Mutating a minibinder against the GATase domain of cobyric acid synthase

The binder covered a patch of strands and loops beside a short helical stretch, where exposed hydrophobic side chains and backbone groups lay among several lysines. This surface belongs to the cobBQ-type GATase domain of cobyric acid synthase from Caldanaerobacter subterraneus subsp. tengcongensis. All structures and binding changes here were predicted by computation, and none was confirmed by measurement.

Target sequence: EVDVAIINLPHISNFTDFDPLTKVPGVKIKYVNKGERIGDCDVLIIPGTKNTIGDLKVLKDYGLDKEILNLREKGKFIVGICGGFQMLGKVIKDPYHIESDTEEMEGLGLLSIETVIEREKTTSETKAFLGEELPDTLSSLKGLFVTGYEIHMGESYILGKGKHFSIVVERNKEKVKVLDGAVSEDGRVFGTYIHGIFENSLF

Starting binder, 92 residues: SRRAIMRALRRAMAAAKQQAFLDLRDIIRERFGFRSENDTDDEPPIDFFYKALDKLADQGDPEFFDLAIEHGENLNATNRRLEAEAEAALAQ

A model of the two together, with the target as the first chain:
């Protein structure tokens, strides 16, 4: 009943994030390689990647960025995990040249965020509650508790009046309060740094 | 039918979530003395929770964090049990 397309990025960081979705009744999953067309789907997922800027360039070179934007215009759900979340923003800055020779790259522009690639890596086992201010399209997710992990080099910042996707309350068994991710106004585009969220009963 | 079982599962999970946050609200009110700005019985208990999280987390109270995390883990366990019951029903 639900068609999910996952972009198979050249430097994808965790193939197993989506294994739980294959077990959900009524969910059909396809992986989209470079050189293929996304086609029609209900949900598009941009996975995590070890090289966000490089993989985003590949997406743009193969025209997948335009297909993603078309899906957004058709009101489809678009989800970004970790590096995929970074790609959804307005700009990705790489001032230390960790991933690229350039200092910044234009994102897909679907979320009002800015990402700065950092030299320090965040690695944690993470627990979070899904967002206080989720739009009506995501109301069933409000208050859900998720566990997973974060592995990323970079921080993302909301531009203007954007809303976070989750509130992290524990990292590596330390109590924290960290706002994570972002959600579009209509809730059809969202992203998070938390890997493994699909192992929780989100849908 | 499959649709009926899945609809019943979704209703049960929604009801369990609502009740869990109502129970948590009572504990937060009693143990931490917290009242939200619009603290009425009509306030969605999830909204109450996030207001409490915002204020009490800034105070760094480890007892509140432990309570919140235990709540989340217990709700997840309940949801997994409900899912297993639905799967068993579908297998018949």
């Amino acid at each position: 009943e639900v068609d999910v397309a996952i972009i198979n990025l050249p430097h994808i960081s965790n193939f197993t994030d989506f294994d739980p979705l294959t077990k959900v009744p009524g969910v059909k999953i396809k992986y989209v390689n470079k050189g293929e067309r996304i086609g029609d789907c209900d949900v598009l997922i941009i996975p995590g990647t070890k090289n966000t800027i490089g993989d985003l360039k590949v997406l743009k070179d193969y025209g997948l960025d335009k297909e993603i934007l078309n899906l957004r215009e058709k009101g489809k759900f678009i989800v970004g995990i970790c590096g995929g979340f970074q790609m959804l923003g307005k700009v990705i800055k790489d001032p230390y040249h960790i991933e690229s020779d350039t200092e910044e790259m234009e994102g897909l522009g679907l979320l009002s965020i800015e990402t700065v690639i950092e030299r320090e890596k965040t690695t944690s086992e993470t627990k979070a509650f899904l967002g206080e201010e989720l739009p009506d399209t995501l109301s069933s997710l409000k208050g859900l508790f998720v566990t997973g992990y974060e592995i990323h080099m970079g921080e993302s910042y909301i531009l203007g009046k954007g809303k976070h996707f989750s509130i992290v309350v524990e990292r590596n068994k330390e109590k924290v309060k960290v706002l994570d991710g972002a959600v579009s106004e209509d809730g059809r585009v969202f992203g998070t740094y938390i890997h493994g969220i699909f192992e929780n009963s989100l849908f | 039918s499959r649709r009926a079982i899945m609809r019943a599962l979704r209703r049960a999970m929604a009801a369990a979530k609502q009740q869990a946050f109502l129970d948590l609200r009572d504990i937060i009110r009693e143990r931490f003395g917290f009242r939200s700005e619009n603290d009425t019985d009509d306030e969605p208990p999830i909204d109450f929770f996030y207001k409490a999280l915002d204020k009490l987390a800034d105070q760094g109270d480890p007892e509140f964090f432990d309570l919140a995390i235990e709540h989340g883990e217990n709700l997840n366990a309940t949801n997994r049990r409900l899912e297993a019951e639905a799967e068993a029903a579908l297998a018949q």

In the starting model, the binder's first helix reached target Pro25, Ser140, Lys142 and Gly143. Its second lay across target Phe129 and Ile167, with salt bridges to Lys142 and Lys177, and its third covered target Phe145, Val169 and Lys175. Residues numbered above 100 always belong to the target, and mutations are always in the binder. Each mutant was made from the best design so far, called the reference, and compared with it.

D58M made no real difference to predicted binding. Asp58, in helix 2, had formed a salt bridge with target Lys177, whereas methionine found no lasting partner. That bridge therefore seemed dispensable, and the starting design remained the reference.

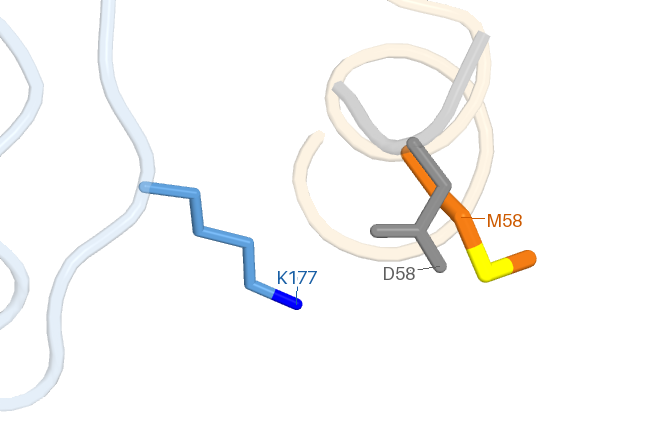
D58M beside target Lys177, with the old side chain in gray, the new one in orange and the target in blue. Throughout, dashed lines are the polar contacts of just the one model drawn; the discussion ignores those that don't recur across predictions.

In the N76W mutant, the binder's modelled hold on the target was far weaker. Asn76, in helix 3, had rested against target Phe145 and hydrogen bonded to its backbone. With tryptophan the binder could not be placed reliably, so a lack of room for the large ring is only an inference.

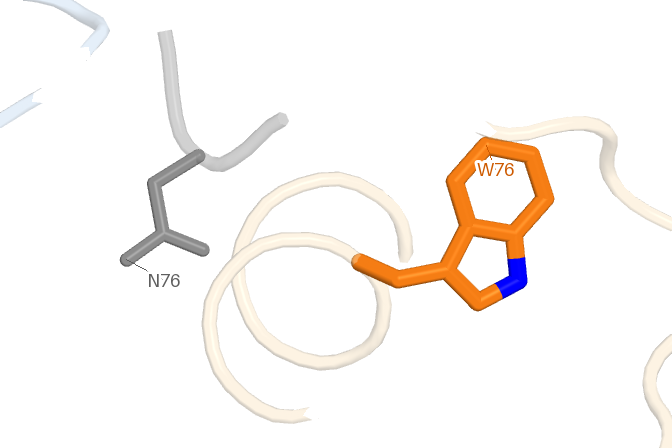
N76W, with the old binder laid onto the new pose and no target residue near enough to draw.

Next came F21Y, which enhanced predicted binding. The helix 1 ring still lay against target Gly143, and it now also hydrogen bonded to that residue's backbone. Glycine leaves the main chain accessible, which probably let the added hydroxyl find a partner without displacing the ring. This mutant became the reference.

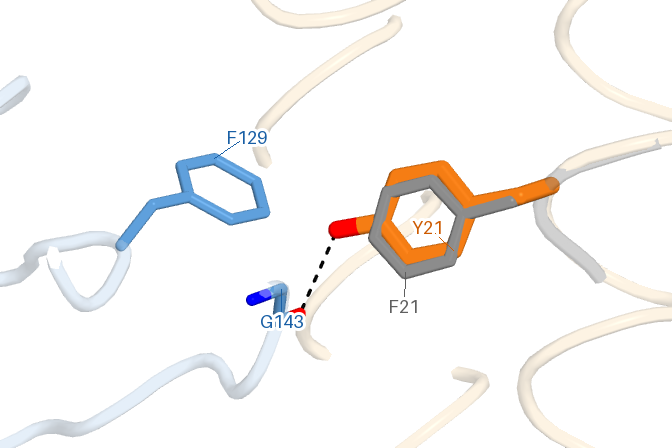
F21Y with target Phe129 and Gly143.

As a result of I46D+Y50L, much predicted affinity was lost. In helix 2, Tyr50 had hydrogen bonded to the backbone of target Leu130 and Gly143 and reached Glu132 and Ile167, while leucine touched only Gly131 and Lys142. Asp46 stayed against target Lys142 but replaced a hydrophobic side chain with a charge. Either change could have been costly.

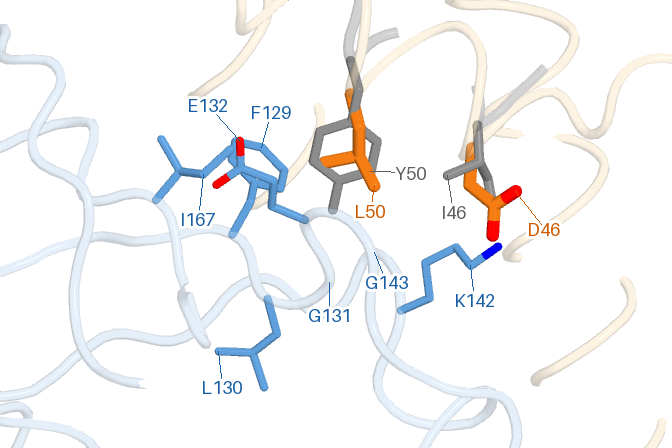
I46D+Y50L among target Phe129, Leu130, Gly131, Glu132, Lys142, Gly143 and Ile167.

Carrying F65Y, the binder was expected to bind about as well as the reference. The helix 3 ring stayed on target Val169, Lys175 and Val176 and added a hydrogen bond to the Val176 backbone. Meanwhile binder Ile46 and Asp47 lost hold of target Lys142, which may have offset the new bond.

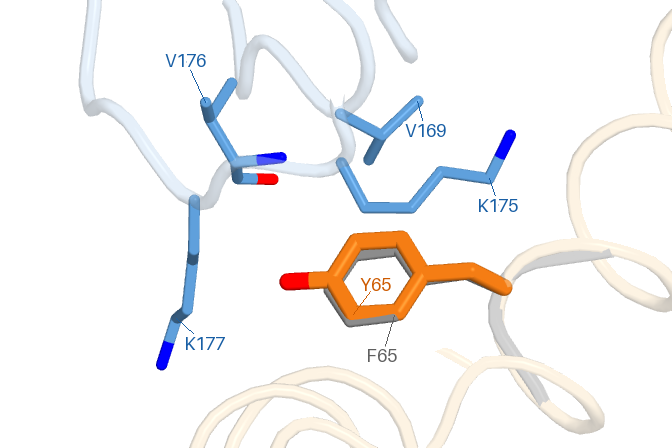
F65Y with target Val169, Lys175, Val176 and Lys177.

Y21L+D54Y made predicted binding weaker. Leu21 gave up both the ring contact and the hydrogen bond at target Gly143. In helix 2, Tyr54 leaned on target Ile167, abandoning the salt bridge and backbone hydrogen bond that Asp54 had made with Lys177. Both sites lost polar interactions, so neither could be blamed alone.

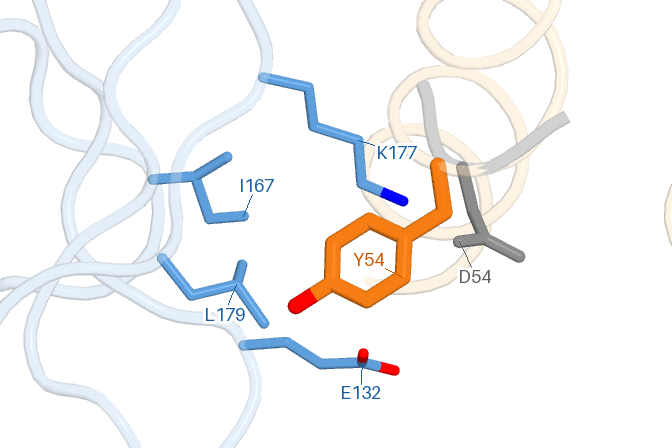
D54Y with target Glu132, Ile167, Lys177 and Leu179.

In the P44D mutant, the computed hold on the target was essentially unchanged. The loop proline had made no lasting contact, and aspartate formed a salt bridge with target Lys142. That lysine already paired with binder Asp47, so another acid may have had little to add.

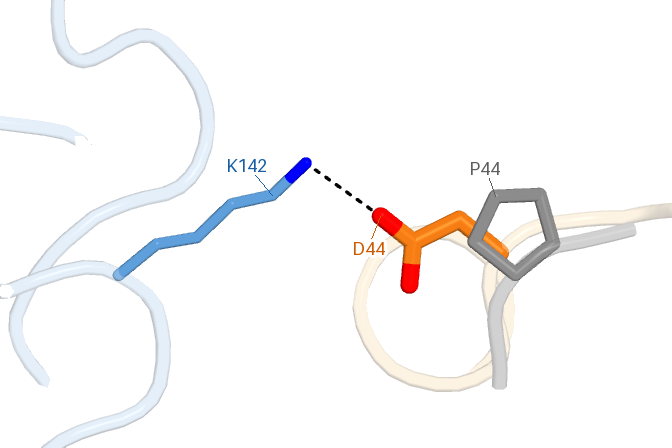
P44D beside target Lys142.

When Y50M was examined, predicted binding was diminished. Methionine still touched target Gly131 and Glu132, but it lost Lys142, Gly143 and Ile167, along with the backbone hydrogen bonds. This single mutation showed that position 50 mattered, probably because a flexible chain covers this surface less well than a broad ring.

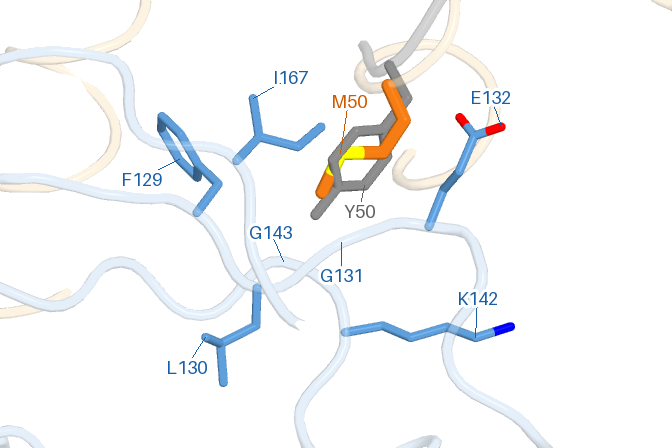
Y50M with target residues including Gly131, Glu132, Gly143 and Ile167.

With F49L+D54Y, a great deal of computed affinity was lost. Leu49, in helix 2, still met target Phe129, and Tyr54 touched Glu132, Ile167 and Leu179 while hydrogen bonding to Glu132. These contacts did not readily explain so large a drop. Losing the aromatic pairing with Phe129 or the salt bridge to Lys177 may have contributed.

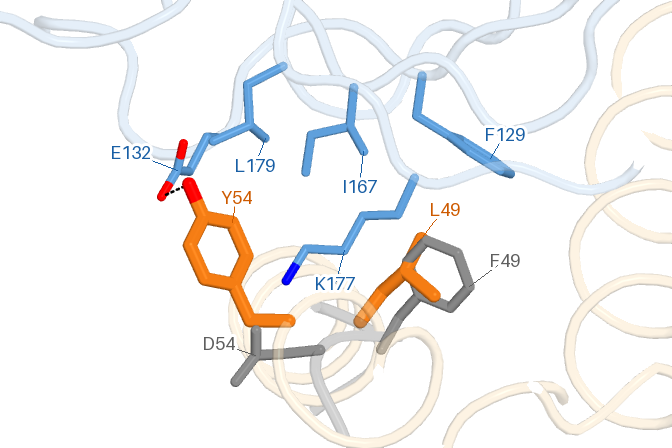
F49L+D54Y with target Phe129, Glu132, Ile167, Lys177 and Leu179.

Carrying D54N+E83R, the design was predicted to be a stronger binder than the reference. Asn54 exchanged the salt bridge for hydrogen bonds to target Glu132 and Lys177, as a neutral amide can do between an acid and a base. In helix 3, Arg83 rested against target Ser201, where glutamate had made a hydrogen bond. The credit could not be divided, and both mutations entered the reference.

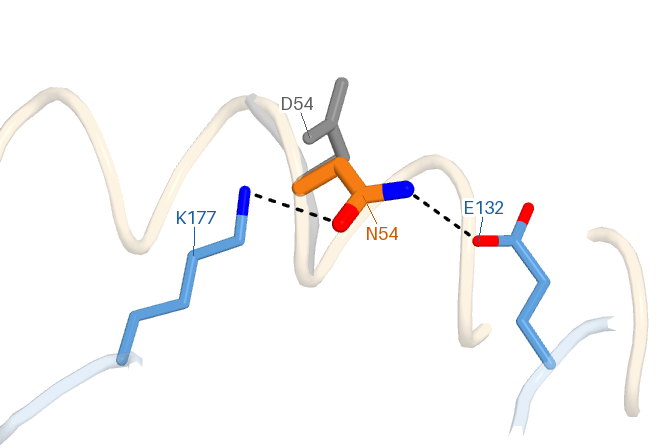
D54N with target Glu132 and Lys177.

I46L+N76L left predicted binding about the same. Leu46 kept the contact with target Lys142. Leu76 lost the backbone hydrogen bond to target Phe145 and only grazed that area, while binder Arg80 and Arg83 picked up polar contacts with target Glu199. The Asn76 bond thus appeared replaceable, at least in this combination.

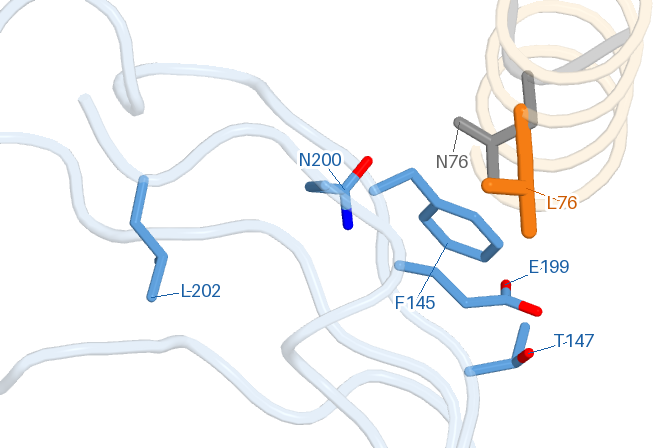
N76L with target Phe145, Thr147, Glu199, Asn200 and Leu202.

In the N54D+E70D mutant, the modelled hold was much as before. Asp54 restored the salt bridge to target Lys177 and gave up the bond to Glu132, while position 70, in helix 3, made no lasting contact with either acid. This near tie cautioned against crediting the earlier gain to Asn54 alone. The reference kept its asparagine.

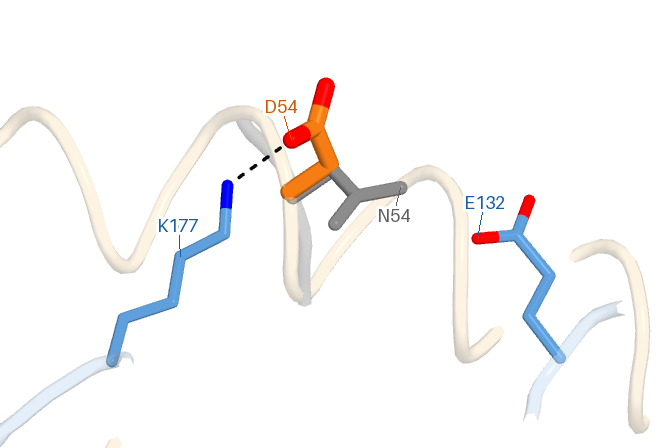
N54D with target Glu132 and Lys177.

I46D+N54D came next, and predicted binding was greatly diminished. Ile46 had lain against target Lys142, and Asn54 had linked Glu132 and Lys177, but the mutant gave no trustworthy arrangement from which to read new contacts. Since Asp54 had just been tolerated, suspicion fell on Asp46, perhaps because this site needs a nonpolar group against the lysine's carbon chain.

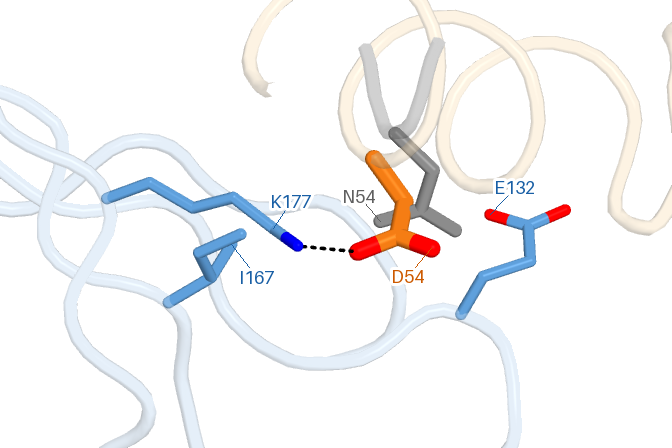
N54D with target Glu132, Ile167 and Lys177.

As a result of G72W+R83S, predicted affinity fell sharply. Gly72, in helix 3, had only brushed target Phe129 and Phe145, and Arg83 had touched Ser201. The new complex was too uncertain to interpret. Tryptophan plausibly crowded a spot where the helix passes close to the target, though its effect was not separated from that of Ser83.

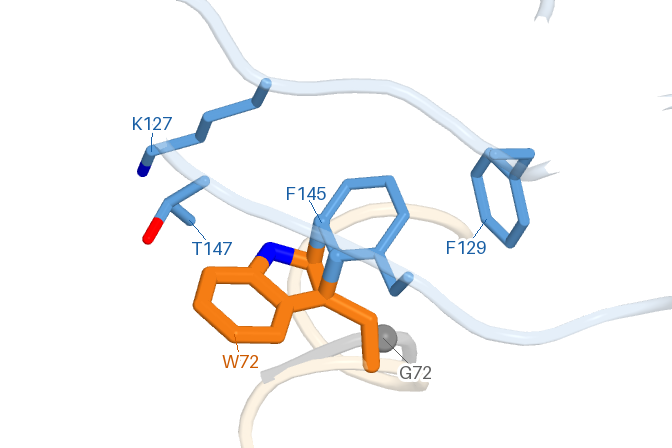
G72W with target Lys127, Phe129, Phe145 and Thr147.

Carrying Y50F+F65W, the binder was predicted to be about level with the reference. Phe50 lost the backbone hydrogen bonds but kept its ring on target Phe129, Gly131, Glu132 and Gly143. Trp65 covered the same target residues as Phe65. Unless the two effects cancelled, the ring at position 50 mattered more than its hydroxyl.

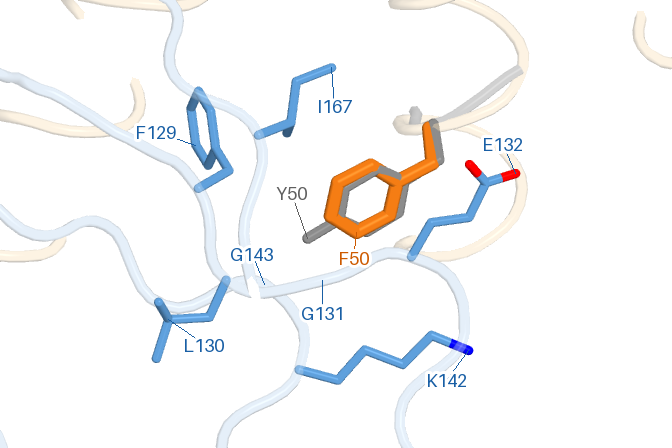
Y50F with target residues including Phe129, Leu130, Gly131, Glu132 and Gly143.

Y50F+A57G made predicted binding slightly stronger. Phe50 again went without the hydrogen bonds, but this time it retained target Ile167. In helix 2, Gly57 scarcely reached target Lys177, which alanine had touched. The contacts offered no clear reason for the small gain, and both mutations were carried into the reference.

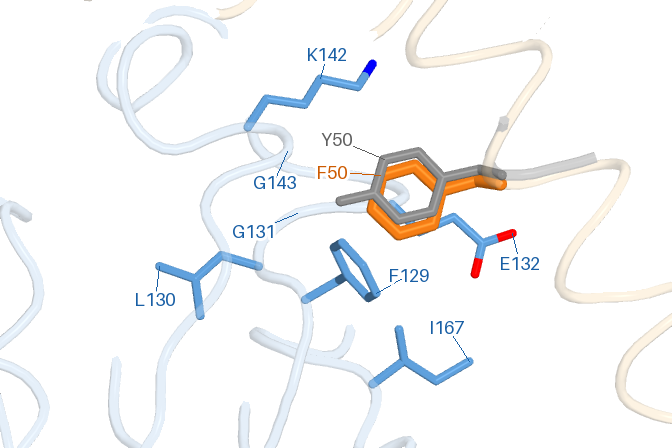
Y50F with target residues including Phe129, Glu132, Lys142, Gly143 and Ile167.

In the T40S+H71F mutant, the computed hold was effectively unchanged. Loop position 40 had no lasting target contact before or after. In helix 3, Phe71 lay against target Phe129 as histidine had, so a more hydrophobic ring there brought no evident benefit.

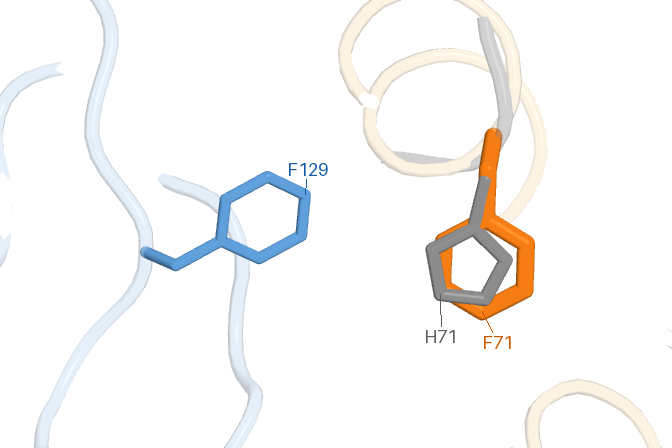
H71F beside target Phe129.

When D26E+T40S was examined, predicted binding was largely unaffected. Neither position 26, in helix 1, nor loop position 40 engaged the target steadily in either form. Little change is the usual expectation for conservative swaps outside an interface.

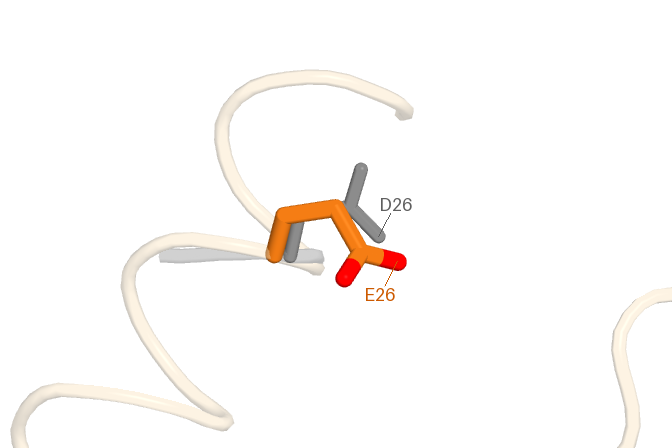
D26E, with no target residue near enough to draw.

With M13Q+Y21F, a little predicted affinity was lost. Position 13, in helix 1, had no steady partner on the target either way. Phe21 still touched target Gly143 but could no longer hydrogen bond to its backbone. That agreed with the earlier gain from F21Y alone, although Gln13 may also have played a part.

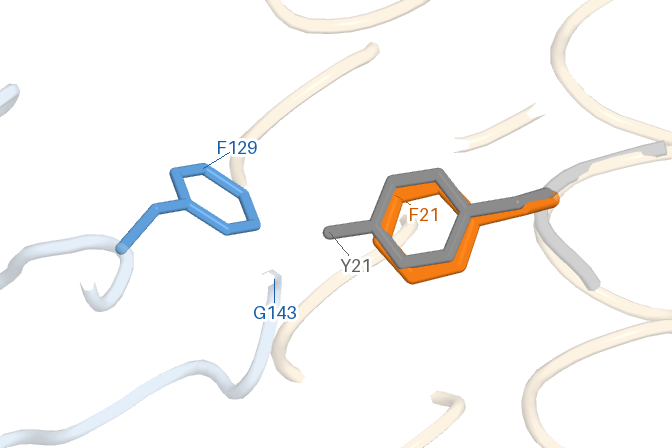
Y21F with target Phe129 and Gly143.

The best design overall carried F21Y+Y50F+D54N+A57G+E83R. It was predicted to bind far better than the starting binder, and its interface was modelled with confidence.

Final sequence: SRRAIMRALRRAMAAAKQQAYLDLRDIIRERFGFRSENDTDDEPPIDFFFKALNKLGDQGDPEFFDLAIEHGENLNATNRRLRAEAEAALAQ

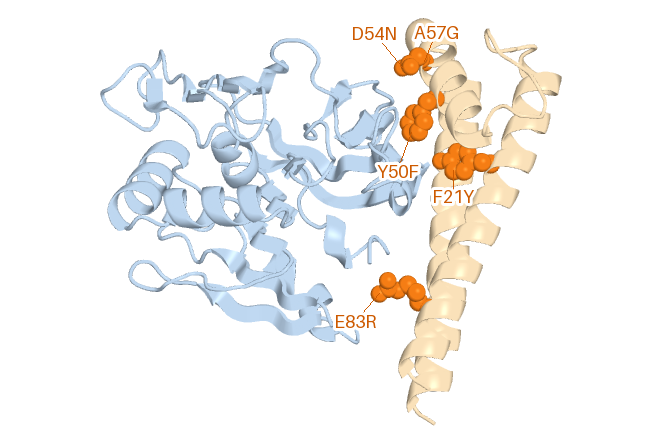
The whole final complex, with the target in pale blue, the binder in pale orange and the side chains that differ from the start as orange spheres.

Taken together, the predictions favored aromatic rings around target Phe129 and Gly143. Tyrosine was preferred at binder position 21, where it could bond to the Gly143 backbone. Position 50 did well with phenylalanine or tyrosine, and the best designs kept Phe49 beside it. Position 46 suited isoleucine or leucine against target Lys142, while position 65 accepted phenylalanine, tyrosine or tryptophan over Val169, Lys175 and Val176. A small polar residue, asparagine or aspartate, fitted position 54 near target Lys177, and Asn54 with Arg83 was favored as a pair. Binder Lys17, Asp47, Leu53, Asp66, Ile69 and Glu73 also supplied contacts but were never varied.

The predictions argued against methionine at position 50 and tryptophan at 76. From paired mutations only, they also cautioned against aspartate at 46, leucine at 21, 49 or 50, tyrosine at 54 and tryptophan at 72. Adding or removing a salt bridge at position 44 or 58 changed little. The favored binder kept its central rings, offered hydrogen bonds to the backbone around target Gly143, and avoided very bulky side chains where helix 3 passes Phe145.